The binder covered a largely helical surface of the phage gp6-like head-tail connector protein from Limosilactobacillus. Much of this patch is nonpolar, with leucine, methionine and valine side chains set among small alanines and glycines, and a tyrosine and a few polar residues complete it. The structures and binding changes described here were predicted by a computer model, and none was observed in an experiment.

Target sequence: MADTDNSESISPVSVNDMLNYLNLDDTPENNNVLGGLIDQATDFINNSFNSKNLSASQLKADNTYILAVKALVSSLYYDRAMSQGVPAGVQMCITVLQGRYDEWPDKQD

Starting design, a 72-residue minibinder: SAEREMLREEIDAAVDYLEYRIARAERRGSKPEAWLREARSLVERLRRIKAAGVDPRAANQALAESMAVLRQ

Modelled complex:
């Protein structure tokens, strides 16, 4: 199941997307680092809001979700310890996603 | 730069959500006038930062302040 052929991957951000975004060479080392960071960032964002109500295609279509994952990968790449905490832009994206998709009654407007 | 493009998109998301929350607060009467003034001021500030070319320090500060308002 590491290949995820029959399970919907919730990570719409590819290693190639991040190589291009961070202006990194396509090397085995960079692929391994970015693959791990994408998995870590995707898990973090998915657990930060009620993502299980959404299909993989709905997540892929939400530009705020894509932005949150890419921004967190970028932050982890340059600061693995997250010494300044989760960046404000990532936190804002999470707040927006929570407002869109959480099941709490006061979010129904 | 890639950093600035990402911040621009984050600003857009923040403005959209702040305006939603302002409209909701006005409809419900759920926030004091001071909150509304501060939230509207942040919308204007975020738009100004975007128009000026998205200085990263200013953008991150304004996004953090927006989060503080939204948490109230």
């Amino acid at each position: 199941m590491a290949d995820t052929d029959n399970s919907e991957s919730i990570s719409p951000v590819s290693v190639n997307d991040m190589l291009n975004y961070l202006n990194l060479d396509d090397t085995p080392e960079n692929n391994n680092v970015l693959g791990g960071l994408i998995d870590q960032a995707t898990d973090f964002i998915n657990n930060s809001f009620n993502s299980k109500n959404l299909s993989a295609s709905q997540l892929k279509a939400d530009n705020t979700y894509i932005l949150a994952v890419k921004a967190l990968v970028s932050s982890l790449y340059y600061d693995r310890a997250m010494s300044q905490g989760v960046p404000a832009g990532v936190q804002m994206c999470i707040t927006v996603l929570q407002g869109r998709y959480d099941e709490w009654p006061d979010k129904q407007d | 730069s890639a950093e600035r493009e990402m911040l621009r998109e984050e600003i857009d998301a923040a403005v959209d959500y702040l305006e939603y929350r302002i409209a909701r607060a006005e409809r419900r009467g759920s926030k004091p006038e001071a909150w509304l003034r501060e939230a509207r001021s942040l919308v204007e500030r975020l738009r100004r930062i975007k128009a000026a070319g998205v200085d990263p320090r200013a953008a991150n500060q304004a996004l953090a302040e927006s989060m503080a308002v939204l948490r109230q």

Two binder helices met the target. On helix 1, M6, E9, E10, A14 and Y17 ran along a track from target Y21, past L67 and M92, to V96, while binder R24, R27 and R28 lay near target D109. On helix 3, L63, M67 and L70 covered target A88, Q91 and M92. Each round made one substitution in the reference, meaning the best design so far.

## Round 1: E to V at position 9

Assuming the binder acquired E to V at position 9, the complex was predicted to be far less stable. Binder E9 had rested against target L67, but the valine variant could not be placed on the target with confidence, so there were no reliable new contacts to explain the loss. The starting design remained the reference.

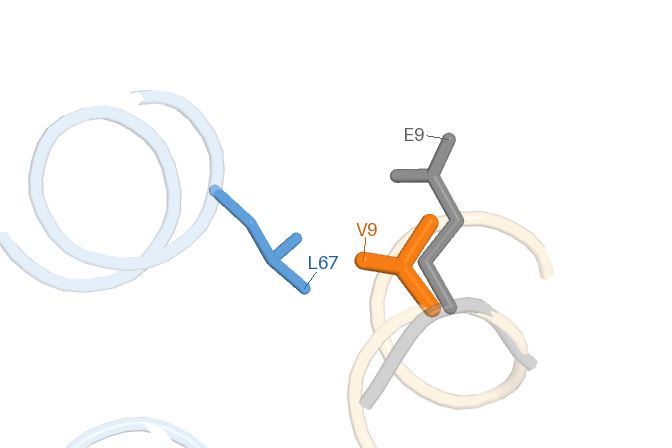
E to V at position 9 beside target L67, with the variant laid onto the earlier design's pose, the old side chain in gray, the new one in orange and the target residue in blue. These views use one predicted model apiece and draw its polar contacts as dashes; the description keeps to bonds found in a majority of the models.

## Round 2: R to E at position 24

There was reason to expect that R to E at position 24 made binding stronger. The arginine, on helix 1, had touched target D109 but also sat close to the positive charge of target K107. The glutamate made no lasting contact, and binder R27 lost its salt bridge to target D109. Relief of the repulsion from K107 may have outweighed those losses. This variant became the reference.

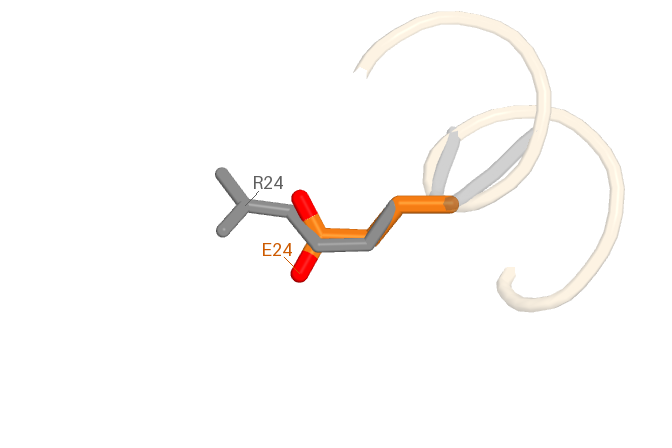
R to E at position 24, with the old binder laid onto the new pose and no target residue near enough to draw.

## Round 3: E to I at position 10

Once E to I at position 10 was introduced, the modelled interaction strengthened greatly. The glutamate had lain against target L67 and G89, and isoleucine kept both while also reaching M92 and C93. A charged group is costly to strip of water, so filling this greasy site with a hydrocarbon probably removed a penalty as well as improving the packing. The new reference carried both I10 and E24.

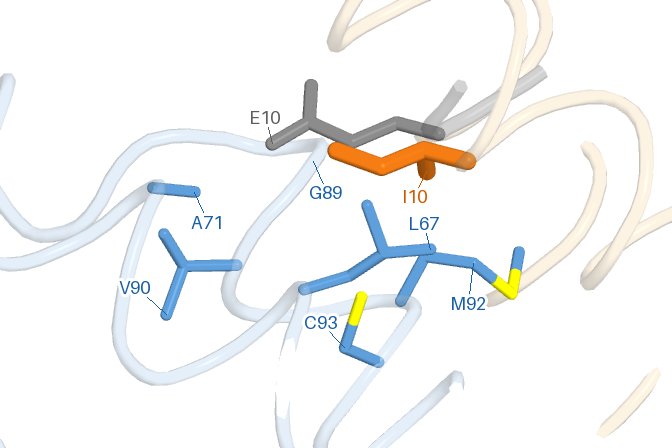
E to I at position 10 among target L67, A71, G89, V90, M92 and C93.

## Round 4: M to L at position 6

The predicted outcome of M to L at position 6 for engagement of the target was essentially no change. In the reference, this helix 1 methionine leaned on target Y21 and A71. Leucine held both and added target L67, apparently serving as a nonpolar stand-in of similar size. The reference kept M6.

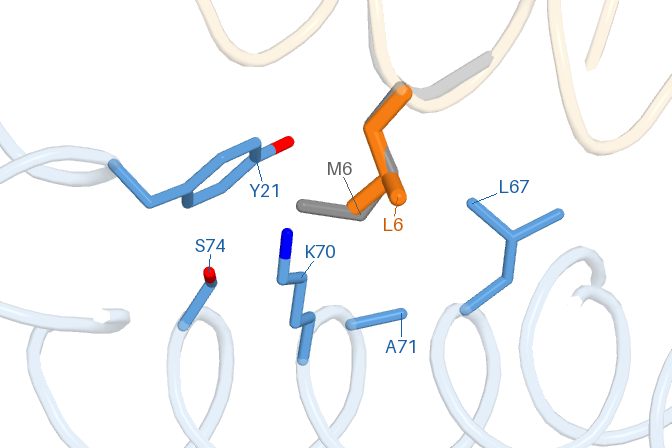
M to L at position 6, with target Y21, L67, K70, A71 and S74.

## Round 5: E to N at position 9

With E to N at position 9, the computed complex stayed about as stable as before. Asparagine lay against target L67 just as glutamate had, which suggested that neither the negative charge nor the full length of the side chain was needed. The substitution was not carried forward.

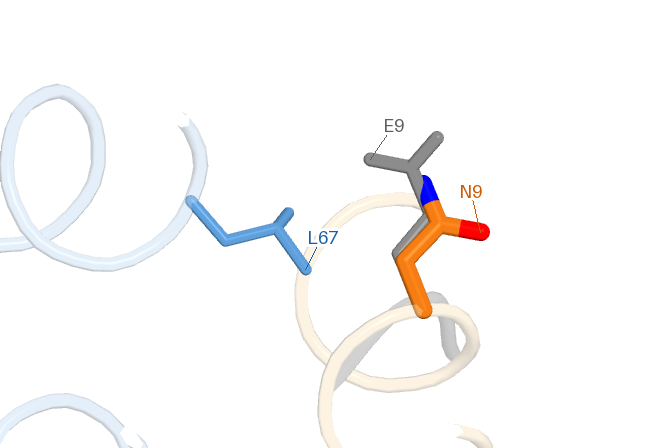
E to N at position 9 next to target L67.

## Round 6: Y to L at position 17

Assuming the binder took on Y to L at position 17, the complex was expected to be far less stable. The tyrosine, on helix 1, had covered target V96 and G99, whereas leucine met T95 and V96. Elsewhere, binder M6 replaced binder E9 against target L67, binder M67 left target A88, and binder R71 gained a hydrogen bond to target Q91. Glycine leaves room for a flat ring to lie close to a helix, and leucine probably could not supply that cover. Y17 stayed.

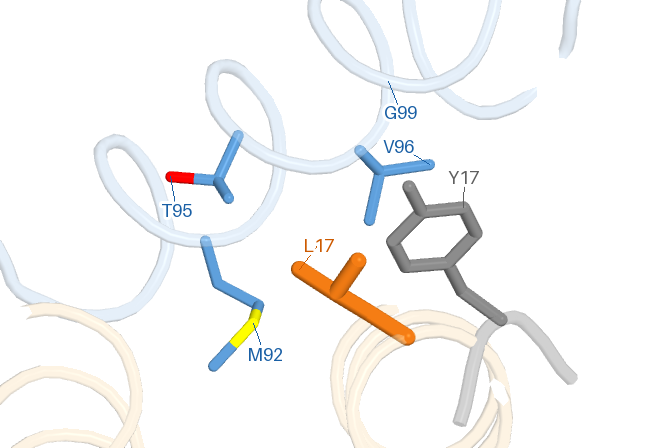
Y to L at position 17, with target M92, T95, V96 and G99.

## Round 7: L to Q at position 63

There was reason to expect that L to Q at position 63 made binding much weaker. This helix 3 leucine had pressed against target M92. Glutamine kept that contact and added a hydrogen bond to the backbone of target G89, but the bond probably did not repay the cost of moving a polar amide into nonpolar surroundings. The reference retained L63.

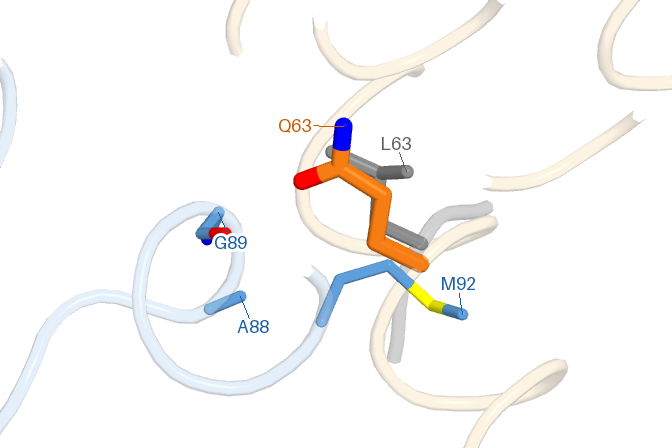
L to Q at position 63 near target A88, G89 and M92.

## Round 8: Y to S at position 17

Once Y to S at position 17 was introduced, the predicted interaction weakened sharply. Where tyrosine had spanned target V96 and G99, serine only grazed V96. It seemed much too short to cover this surface, and having a hydroxyl of its own did not compensate. The reference was unchanged.

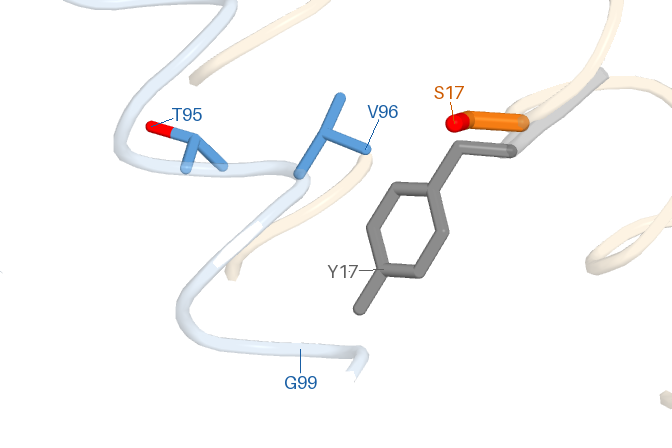
Y to S at position 17, with target T95, V96 and G99.

## Round 9: M to F at position 6

The computed outcome of M to F at position 6 was a loss of binding strength. Phenylalanine preserved the methionine's contacts with target Y21 and A71 and extended to L67, K70 and S74. The wider footprint did not explain the loss, though a rigid ring may have fitted less comfortably than a flexible chain. Methionine was retained.

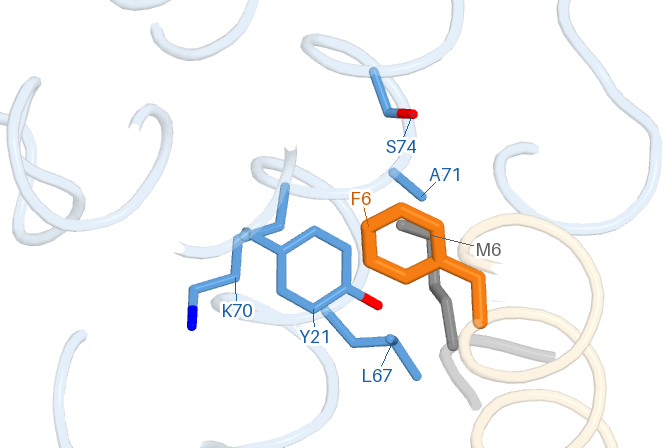
M to F at position 6 among target Y21, L67, K70, A71 and S74.

## Round 10: Y to F at position 17

Owing to Y to F at position 17, the modelled complex weakened. Phenylalanine still covered target V96 and G99 and also touched T95. The loss was smaller than with leucine or serine, consistent with the ring doing much of the work. The tyrosine hydroxyl appeared to matter too, although the contacts showed no hydrogen bond to account for it. Y17 remained in the reference.

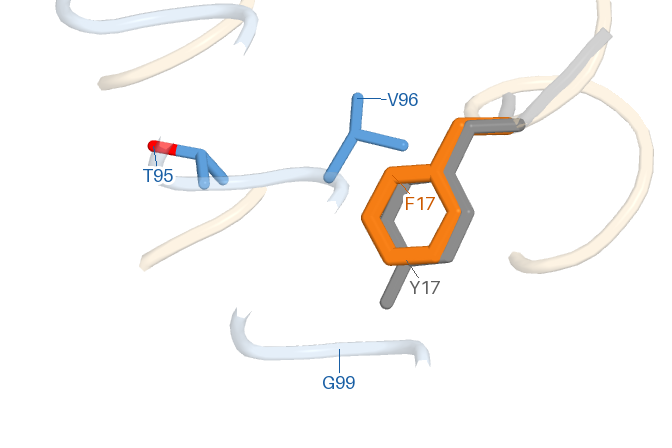
Y to F at position 17 beside target T95, V96 and G99.

## Round 11: E to D at position 9

Assuming the binder acquired E to D at position 9, the complex was predicted to be about as stable as before. Aspartate maintained the contact with target L67, and the reference kept E9. Glutamate, asparagine and aspartate all served here, hinting that polarity was what valine lacked. Valine's poor fit to helices was a less convincing explanation, since asparagine and aspartate are also weak helix formers.

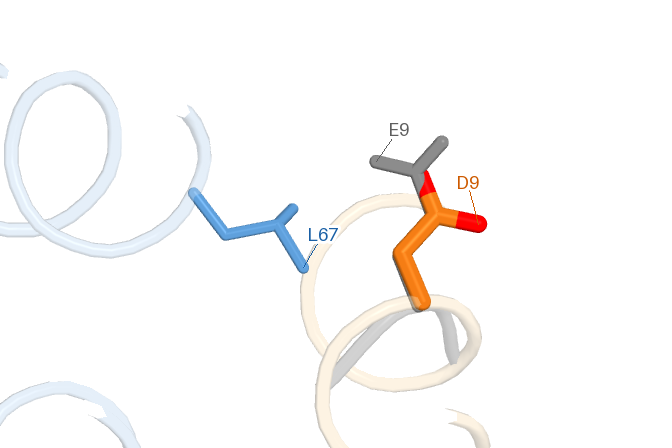
E to D at position 9 alongside target L67.

## Round 12: M to V at position 6

There was reason to expect that M to V at position 6 made binding weaker. Valine touched the same target residues, Y21 and A71, so the contacts alone gave no cause. It is shorter than methionine or leucine and branches next to the backbone, so it may have filled the space less well or suited the helix less. The variant was set aside.

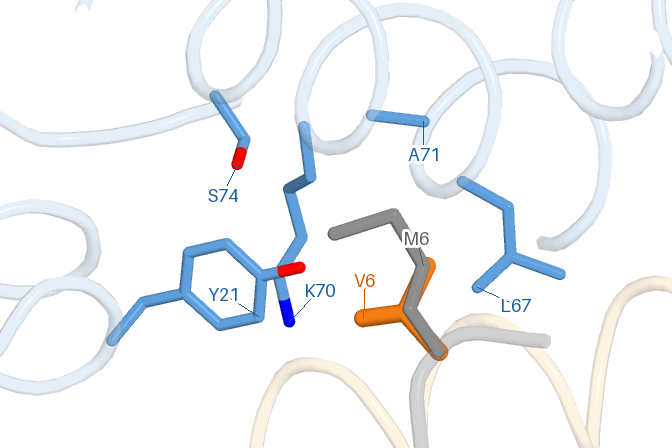
M to V at position 6, with target Y21, L67, K70, A71 and S74.

## Round 13: A to E at position 58

Once A to E at position 58 was introduced, the modelled interaction persisted almost unaltered. Neither side chain made a lasting contact with the target from this spot on helix 3, so the added charge presumably had little to act on. The reference kept its alanine.

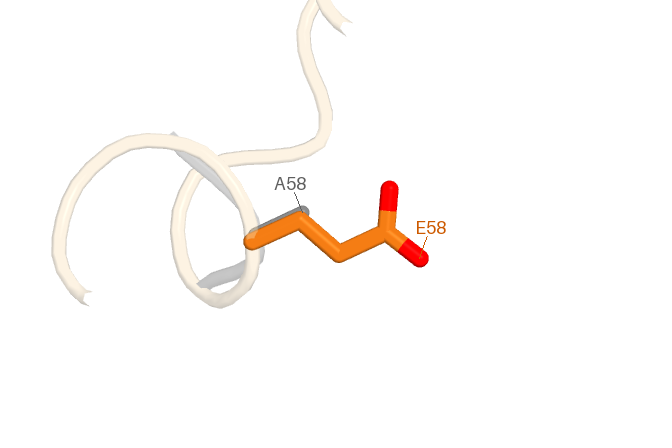
A to E at position 58, with no target residue close enough to be shown.

## Round 14: Y to H at position 17

The predicted outcome of Y to H at position 17 for engagement of the target was a loss. Like tyrosine, histidine lay over target V96 and G99, but its smaller, more polar ring probably covered them less effectively. As with phenylalanine, keeping an aromatic ring cost less than giving it up. Tyrosine again stayed.

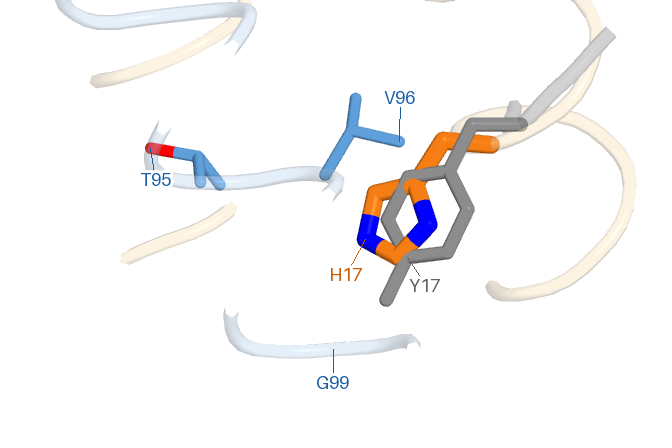
Y to H at position 17 near target T95, V96 and G99.

## Round 15: A to M at position 2

With A to M at position 2, the computed complex held together much as before. Alanine had only brushed target Y21, while methionine settled against both Y21 and L22. Helix ends tend to be mobile, which may be why extra contact at the start of helix 1 brought no clear benefit. The substitution was not kept.

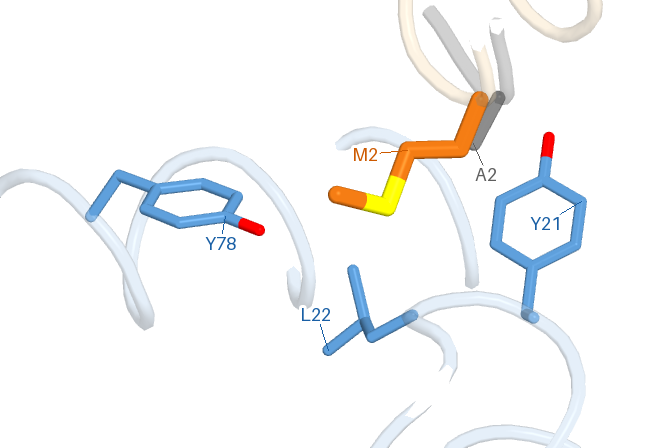
A to M at position 2, with target Y21, L22 and Y78.

## Round 16: L to V at position 63

Assuming the binder took on L to V at position 63, the complex was expected to be less stable. Valine stayed against target M92 and also touched A88, but binder I10 lost its contact with target C93. The shorter side chain may have shifted how the binder sat. The loss was milder than with glutamine, in keeping with a preference for nonpolar residues here, and L63 was retained.

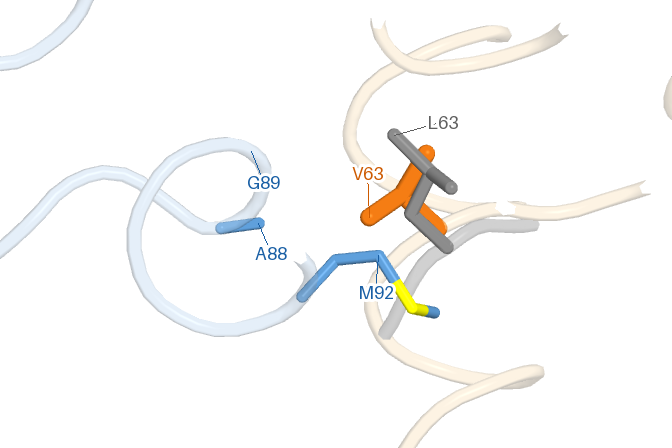
L to V at position 63 beside target A88, G89 and M92.

## Round 17: M to V at position 67

There was reason to expect that M to V at position 67 made binding stronger. The methionine had touched target A88, Q91 and M92, and valine kept the latter two. Binder L63 picked up target A88, while binder R71 formed a hydrogen bond to target Q91. A more compact side chain may have let its neighbours on helix 3 settle against the target. This variant became the reference.

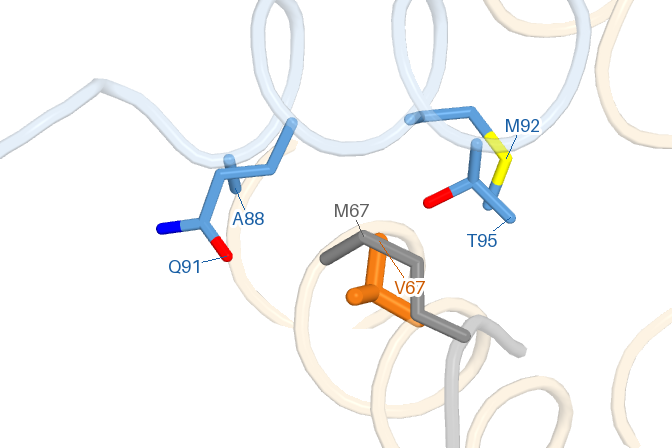
M to V at position 67 among target A88, Q91, M92 and T95.

## The design and its target

The best design of the series combined R to E at position 24, E to I at position 10 and M to V at position 67, and it was predicted to bind far better than the start.

Final sequence: SAEREMLREIIDAAVDYLEYRIAEAERRGSKPEAWLREARSLVERLRRIKAAGVDPRAANQALAESVAVLRQ

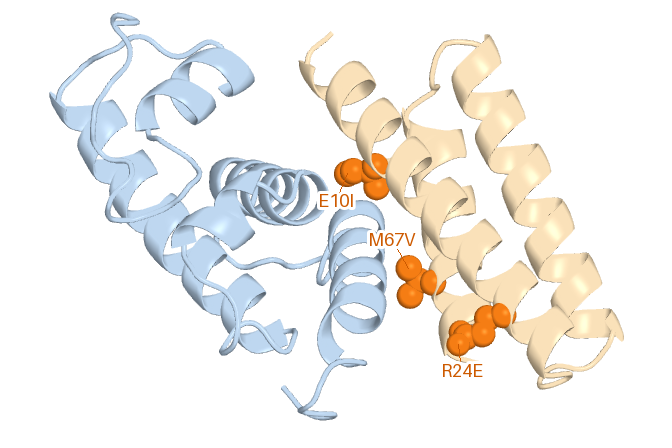
The whole final complex, with the target in pale blue, the binder in pale orange and the side chains that differ from the start as orange spheres.

The predictions favored a nonpolar core around target M92, formed by binder I10, A14, L63, V67 and L70. The largest gain came from isoleucine in place of a charge at position 10. Position 63 did best with leucine, and position 67 did better with valine than with methionine. On either side of this core, position 6 favored methionine or leucine against target Y21 and A71, and position 17 favored an aromatic ring, above all tyrosine, over target V96 and G99. Position 9 accepted each polar residue tried, and the substitutions at positions 2 and 58 made little difference.

The predictions argued against valine at position 9, phenylalanine or valine at 6, glutamine or valine at 63, giving up the ring at 17, and a positive charge at 24 near target K107. Added contacts alone did not reliably help, and the favored side chains were those whose size, shape and polarity appeared to match the surface beneath them.